Engineer: The target is a GNAT family acetyltransferase from Pseudomonadota: MSQNNGLVFRRAETADDFQKIFELQNQNTVAALSKNDLKEGFLSGSFTLEQLRAVNDNICIMSCFAGWDLCGYHVASTPEFNKTSPLLMQMMQQCNKINYKGKTLSEYDCFIAGPTCIAKEYRGQNIYPQLIASSFDFLKNTRNLARLRLSFASELNPRSLNAQQKNGCEIIGEFEFNAHKFMLLCLDLEDI

The starting minibinder, our first reference, is: MTREERLDQALAAAQQVFRPEPDDEEFDDKEERIAIRYTSRVIAQEVDLDEEAVLEAVRRHRREARREGAESDVLDILRSAREAAEELLEEED

Co-folded model of the target and the binder:
């Protein structure tokens, strides 16, 4: 099966795009389980429509479409955009203490990778790597902001840790949030 | 915050821990057991329930959901955990 089997990879752009992203997100976060509004940011795992537009303006929401169907999306954002996320603020505080290739991580231009979501019916079609590759192209060619990609995974989630390492990410540190240890992963875009 | 809001926060925290890779289909049995144990502990702490009681209730709801054909993904596990917690909170009333 071809990687470009009628799929279009592009940045989110229209109101309809954001509405579809919002709906896919909500089907795949704890928002689907609750009637109450959750706190904003990564702790809740969901963005409002306004936040989706804002994060797309910040760096991007890279999206994949099959005709009218949204197949998946990947968010890239700056550390400053995420200052209201307690988990990501803990992660970024550790970045001030980590030396990487001769500098502290905070001295690099960094972006935070994720969240990512693939619609269930489109999984297993190699869409995730293509979303990631498209986001790298955007960062390098449009923003000229492509040095360090930062992400995390729980120590209780070895499948995620192993998958990210196989894709070139390196564990460079750890941080705690809510008495739980997360591993900090880094991918230097100069190495790819 | 209300207990319901704290339960929502506990479930959100568990989802951050157990997010699968985007192309992954299901947890295996070991992954599910770890997720259930962790989620039960966080729920018990956040809503002030007995941890063992929550774990036993979550396991019961997961067994029933799996009998009815539920898959082993993070959101289905969290749905069972929410149901278990709500059951125990109703029993306190």
């Amino acid at each position: 099966m071809s990687q470009n089997n009628g799929l279009v990879f592009r940045r989110a752009e229209t109101a309809d795009d954001f509405q579809k992203i919002f709906e896919l997100q909500n089907q795949n976060t704890v928002a689907a389980l609750s009637k109450n509004d959750l706190k904003e940011g990564f702790l809740s795992g969901s963005f409002t429509l306004e936040q989706l537009r804002a994060v797309n303006d910040n760096i991007c929401i890279m999206s994949c479409f099959a005709g009218w169907d949204l197949c998946g999306y990947h968010v890239a954002s700056t550390p400053e955009f995420n200052k209201t996320s307690p988990l990501l603020m803990q992660m970024m505080q550790q970045c001030n203490k980590i030396n990487y290739k001769g500098k502290t991580l905070s001295e690099y231009d960094c972006f935070i990778a994720g969240p990512t979501c693939i619609a269930k019916e489109y999984r297993g079609q190699n869409i995730y790597p293509q979303l990631i590759a498209s986001s790298f192209d955007f960062l390098k060619n449009t923003r000229n902001l492509a040095r360090l990609r930062l992400s995390f995974a729980s120590e209780l989630n070895p499948r995620s840790l192993n998958a990210q390492q196989k894709n070139g990410c390196e564990i460079i540190g750890e941080f705690e949030f809510n008495a739980h240890k997360f591993m900090l992963l880094c991918l230097d875009l100069e190495d790819i | 915050m209300t207990r319901e809001e704290r339960l929502d926060q506990a479930l959100a925290a568990a989802q951050q821990v157990f997010r699968p890779e985007p192309d992954d289909e299901e947890f295996d049995d070991k992954e599910e057991r770890i997720a259930i144990r962790y989620t039960s502990r966080v729920i018990a702490q956040e809503v002030d329930l007995d941890e063992e009681a929550v774990l036993e209730a979550v396991r019961r709801h997961r067994r029933e959901a799996r009998r009815e054909g539920a898959e082993s993904d993070v959101l289905d596990i969290l749905r069972s955990a929410r149901e278990a917690a709500e059951e125990l909170l109703e029993e306190e009333d």

Where do they meet?

Analyst: Binder helix 1 lies against target T29, V30, L87, L156 and F182. The following loop reaches target Y128 and R159, helix 2 also meets L156, and helix 4 covers target L33. All structures and outcomes here are computed predictions, not measurements.

Engineer: Substitutions are always the binder's, and the residues they touch are the target's. After Q16->K + E26->D + E31->R, how well does it bind? Q16 touches L87, E26's backbone hydrogen-bonds to R159, and E31 salt-bridges R159.

Analyst: Far less well, by prediction, with no reliable placement on the target. Reversing the charge beside target R159 may contribute, but that substitution isn't isolated.

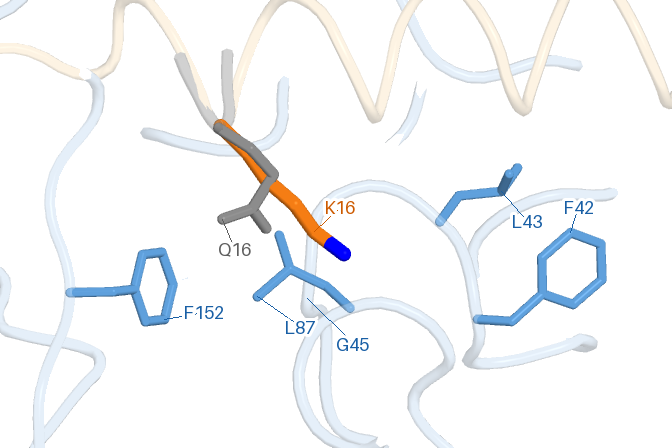
Q16->K, with the old side chain gray, the new one orange, and target residues including L87 and F152 blue. The close-ups each come from a single predicted structure, whose polar contacts are dashed; the text goes by what most predictions agree on, which may be fewer bonds.

Engineer: Is Q16->Y + E21->K + R79->F favourable? Q16 rests on L87, E21 hydrogen-bonds to S160, and R79 lies against L33.

Analyst: No, it is predicted to be unfavourable. Y16 adds F152 and F79 keeps L33, while K21 touches Y128 and A163 without the S160 bond. A positive charge near target R159 may be the cost.

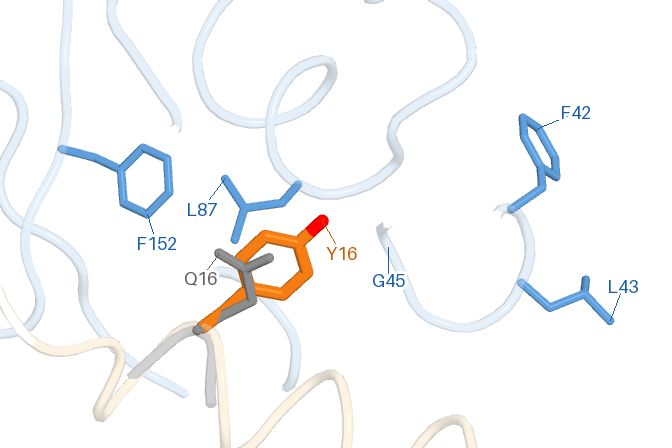
Q16->Y beside target L87 and F152.

Engineer: Is D8->E + Q15->Y + Q16->I tighter or looser? D8 touches L38, Q15 hydrogen-bonds to the N28 and V30 backbone, and Q16 meets L87.

Analyst: Tighter in the prediction, so all three enter the reference. E8 hydrogen-bonds to S34 and the K35 backbone, Y15 lies on T29 and V30, and I16 nestles among L87, F152 and F182. Better hydrophobic burial plausibly helps, though no single substitution can be credited.

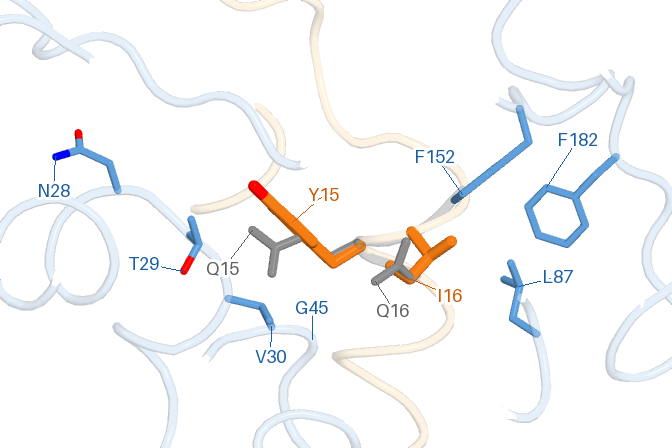
Q16->I + Q15->Y with target T29, V30, L87, F152 and F182.

Engineer: How does it bind after F18->I + L75->E? F18 rests on L156, and L75 on N28 and T29.

Analyst: Less well than the reference, the prediction says. I18 leaves L156 and only grazes N157, while E75 skims the surface around N28. Both positions lose packing, which probably explains the decline.

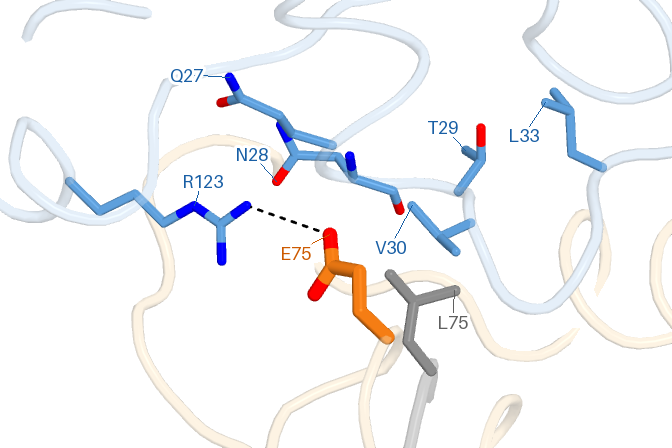
L75->E near target Q27, N28, T29 and R123.

Engineer: Would Y15->D + V17->S + D23->E help? Y15 covers T29 and V30, V17 sits among S154, L156, H180 and F182, and D23 bonds to the G124 backbone.

Analyst: No, it is modelled as strongly unfavourable. D15 keeps only V30, and S17 trades its packing for a hydrogen bond to H180. E23 retains its bond and adds Y128, so the small polar residues on helix 1 are the likelier cause.

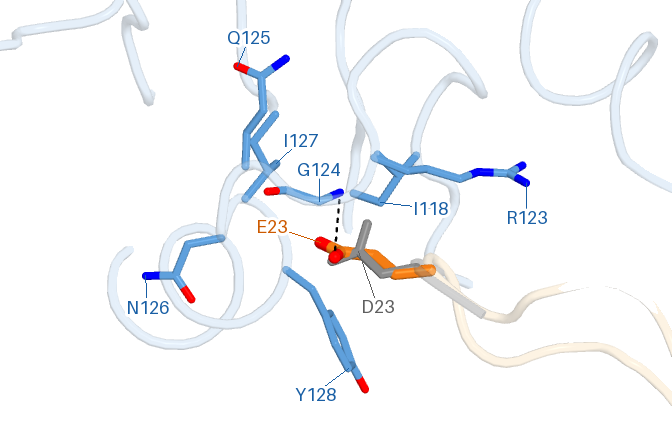
D23->E beside target G124 and Y128.

Engineer: Does E21->D + E86->Q tighten or loosen binding? E21 bonds to S160, and E86 salt-bridges K35.

Analyst: Neither; predicted affinity roughly matches the reference, which stays. Both interactions go, but binder D24 and E25 gain salt bridges to R159 and R123, so the acidic loop may compensate.

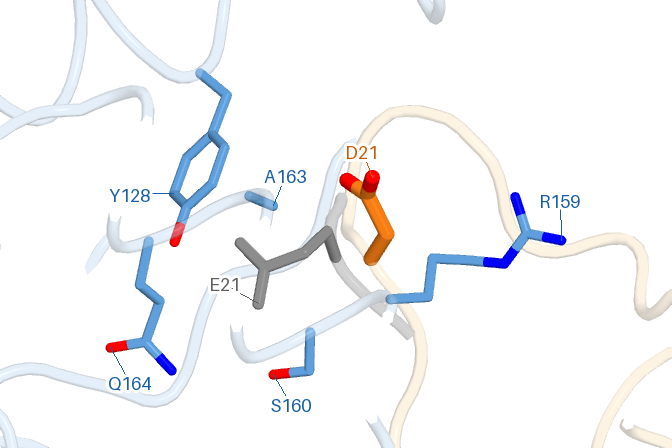
E21->D near target R159, S160 and A163.

Engineer: How well does P22->W + E86->Y bind? P22 sits against T116, I118 and Y128, and E86 pairs with K35.

Analyst: About as well as before, by prediction, so neither is kept. W22 lies on R159 and S160 instead, and Y86 has no lasting contact. The tryptophan's broad face may make up for the proline's packing.

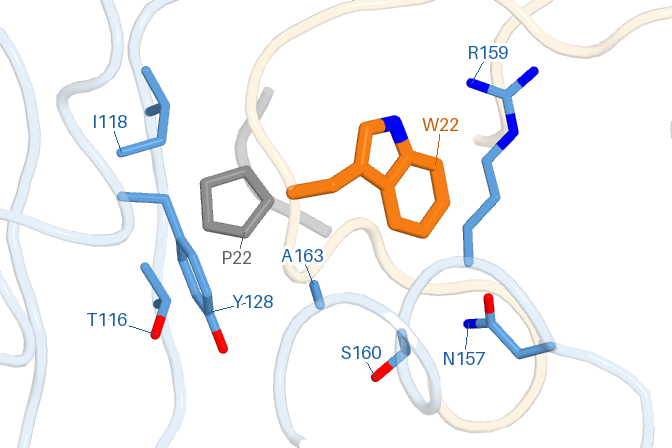
P22->W among target T116, I118, Y128 and R159.

Engineer: Is I16->A + E25->Q a favourable change? I16 contacts L87, F152 and F182, and E25's backbone bonds to R159.

Analyst: It is computed as neutral, and the reference stands. A16 only brushes those partners, Q25 meets R123, and binder D24 pairs with R159. Either bulk at position 16 is dispensable or the loop offsets its loss.

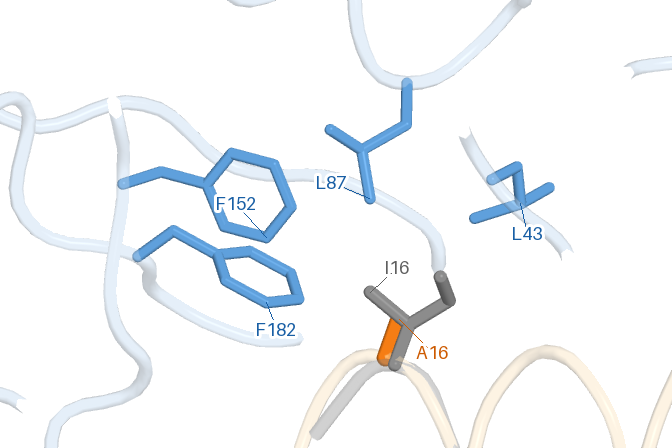
I16->A facing target L87, F152 and F182.

Engineer: Is Y15->Q + I16->Q tighter or looser than the reference? It restores the glutamines where Y15 covers T29 and V30 and I16 meets L87, F152 and F182.

Analyst: Looser, as modelled. Q15 regains its hydrogen bonds to the target backbone, but Q16 hardly reaches the phenylalanines. Binder E8 is still present, which suggests that this pair contributes to the earlier gain, with nonpolar contact worth more here than those bonds.

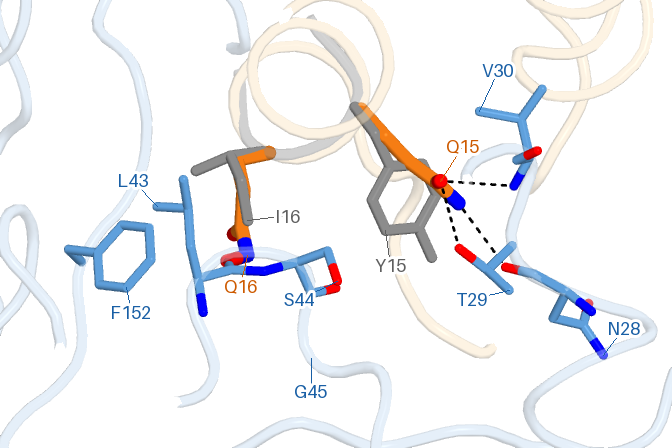
Y15->Q + I16->Q with target N28, T29, V30 and F152.

Engineer: How does binding fare after Q9->W + F18->Y + R19->F? Q9 has no stable partner, F18 touches L156, and R19 lies on F152 with its backbone bonded to N157.

Analyst: It is expected to weaken. W9 reaches L43 and N178, Y18 keeps L156, and F19 keeps the backbone bond but leaves F152. Binder I34 also loses L156. These contacts don't single out a cause.

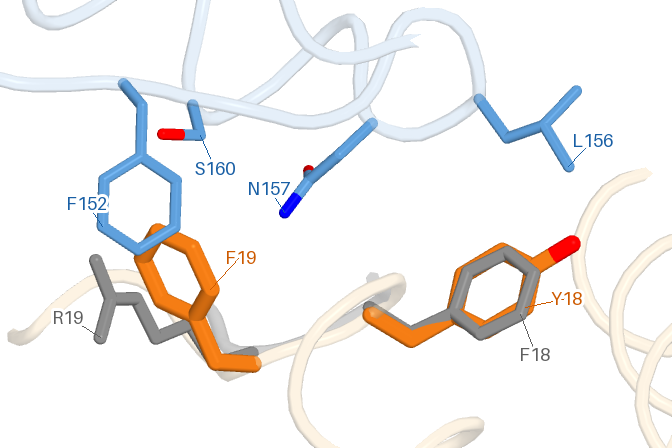
R19->F + F18->Y near target F152, L156 and N157.

Engineer: Does A12->R + I16->N + L78->R favour binding? A12 sits against S44, I16 in the L87 patch, and L78 on L33.

Analyst: No, the prediction is unfavourable. Both arginines form salt bridges with D37, while N16 keeps only L87. The new charge pairs apparently fail to repay the lost nonpolar packing, and binder E8 now sits near the like-charged target D37.

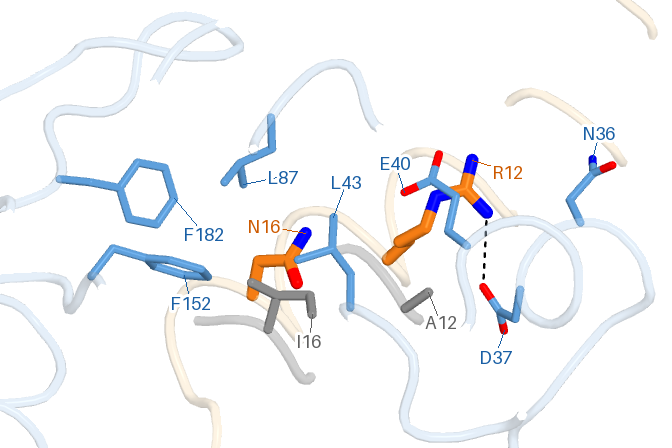
I16->N + A12->R with target D37, L87, F152 and F182.

Engineer: Tighter or looser with E4->Y + E86->N? E4 grazes K35, and E86 salt-bridges it.

Analyst: Neither; computed affinity is about level, and the reference is unchanged. Neither new residue holds a contact. The salt bridge from position 86 again looks expendable, perhaps because water competes for it.

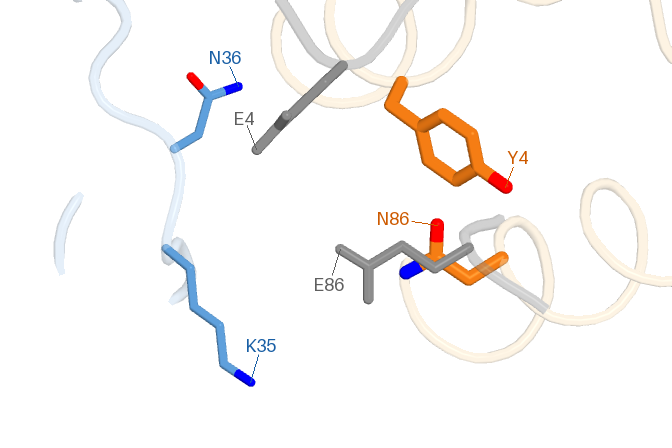
E4->Y + E86->N near target K35 and N36.

Engineer: After E5->K + E8->A + L75->T, how well does it bind? E5 brushes K39, E8 bonds to S34 and K35, and L75 rests on N28 and T29.

Analyst: Much less well, by prediction, and no dependable bound arrangement emerges. Alanine cannot make E8's side-chain bonds, K5 may repel target K39, and threonine offers less nonpolar surface. Any of these could contribute.

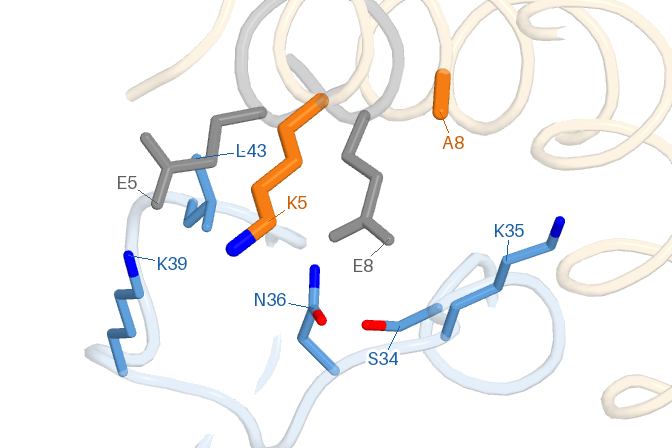
E8->A + E5->K laid onto the reference pose, near target S34, K35 and K39.

Engineer: Is Q9->E + R19->G favourable? Q9 lacks a steady partner, while R19 touches F152 and bonds to N157 through its backbone.

Analyst: It is predicted to be neutral and isn't carried forward. E9 just reaches L43, and G19 only skims N157. The arginine seems unnecessary, although a new salt bridge from binder D73 to K120 may mask a cost.

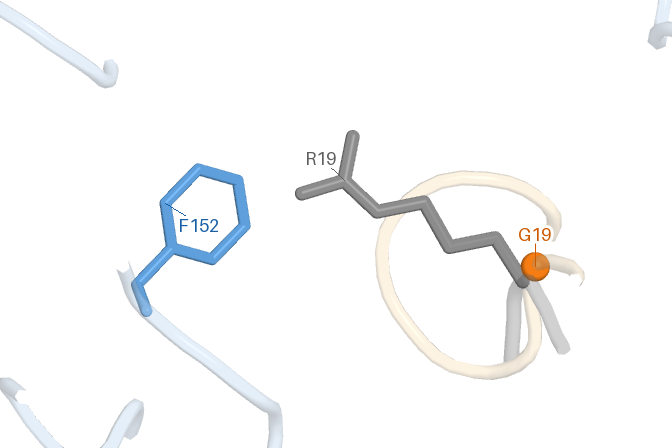
R19->G beside target F152.

Engineer: Is E4->K + Y15->R + D23->N a tighter or looser binder? E4 lightly touches K35, Y15 covers T29 and V30, and D23 bonds to the G124 backbone.

Analyst: Far looser in the prediction. R15 bonds to the N28 backbone and touches V30, but K4 and N23 hold nothing, and binder E8 and E21 lose hydrogen bonds. Added positive charge may suit this lysine- and arginine-bearing site poorly.

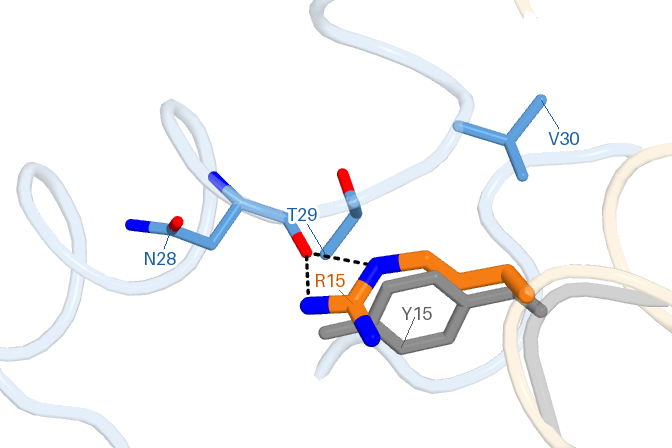
Y15->R against target N28, T29 and V30.

Engineer: How well does it bind with A13->F + S72->L? Neither old residue has a steady target contact.

Analyst: Better, by prediction, and this becomes the reference. F13 settles against F177, N178, H180 and F182, while binder D23 and Y38 gain hydrogen bonds to the Y128 backbone and H180. L72 still has no partner, so filling the aromatic patch is the likelier reason, though the two aren't tested separately.

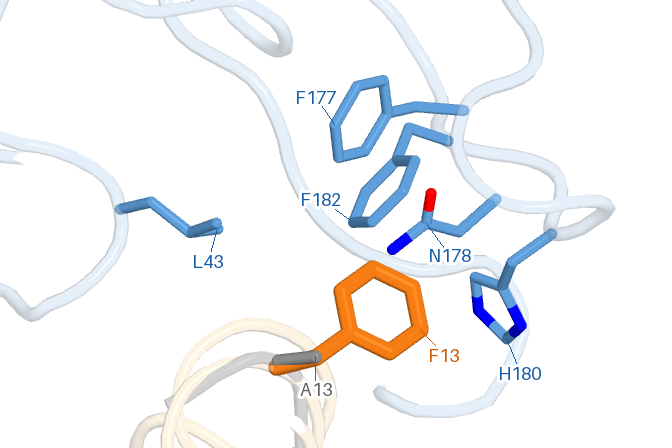
A13->F with target F177, N178, H180 and F182.

Engineer: Would Y15->S + F18->L + E86->D be favourable? Y15 lies on T29 and V30, F18 on L156, and E86 pairs with K35.

Analyst: No, it is modelled as unfavourable. S15 scarcely reaches V30, L18 makes a backbone bond to N157 but leaves L156, and D86 only grazes K35. Since other trials tolerate losing that salt bridge, the missing rings probably matter more.

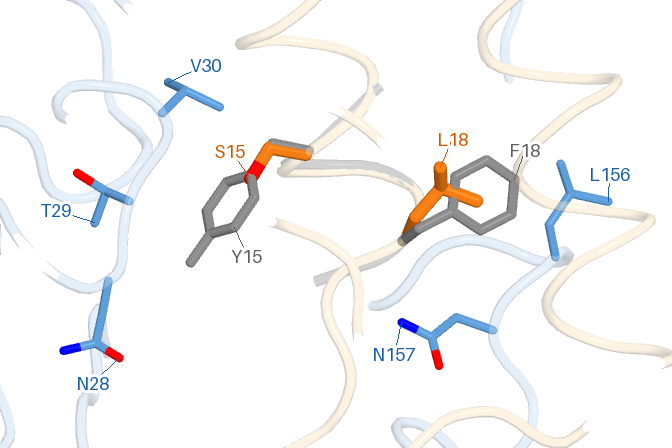
Y15->S + F18->L near target T29, V30, L156 and N157.

Engineer: Against the reference, is R19->Y + E25->T tighter or looser? R19 contacts F152 and N157, and E25 now has no stable partner.

Analyst: Neither; expected affinity is about the same, so the reference holds. Y19 keeps N157, touches P115 and bonds to the T116 backbone, and T25 bonds to R123. Binder E21 loses S160, possibly cancelling those gains.

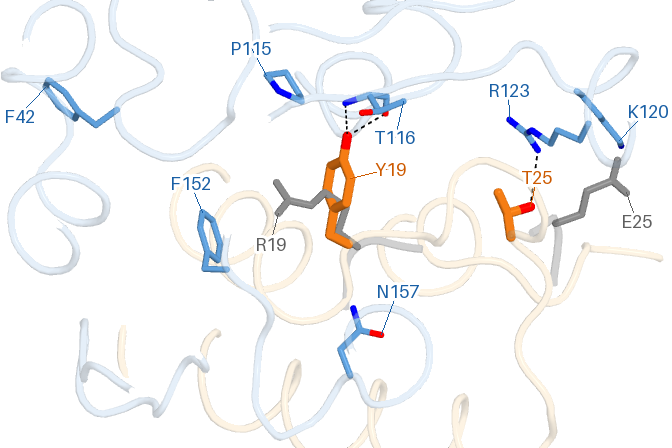
R19->Y + E25->T with target P115, T116, R123 and F152.

Engineer: Which design is best overall?

Analyst: The one carrying D8->E + A13->F + Q15->Y + Q16->I + S72->L, predicted to bind far better than the start, with a confidently modelled interface: MTREERLEQALAFAYIVFRPEPDDEEFDDKEERIAIRYTSRVIAQEVDLDEEAVLEAVRRHRREARREGAELDVLDILRSAREAAEELLEEED

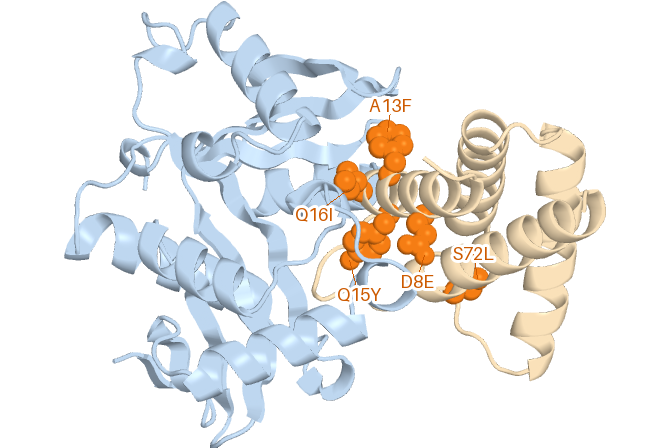
The final complex, with the target pale blue, the binder pale orange, and side chains that differ from the start as orange spheres.

Engineer: What does this target want from a binder?

Analyst: The predictions favour a hydrophobic face on helix 1: an aromatic at 13 against target F177, H180 and F182, tyrosine at 15 over T29 and V30, and valine at 17 and phenylalanine at 18 on L156. Position 16 seems to suit a nonpolar residue, even a small one. Around that core, they favour glutamate at 8 bonding to S34, leucines at 75 and 78 on L33, and acidic residues facing R159. Binder positions 19, 22, 25 and 86 appear tolerant.

Because the substitutions come in groups, these assignments are inferences. The predictions argue against trading nonpolar packing for polar contacts, removing the rings at 15 and 18, and adding positive charge near target K35, K39 or R159.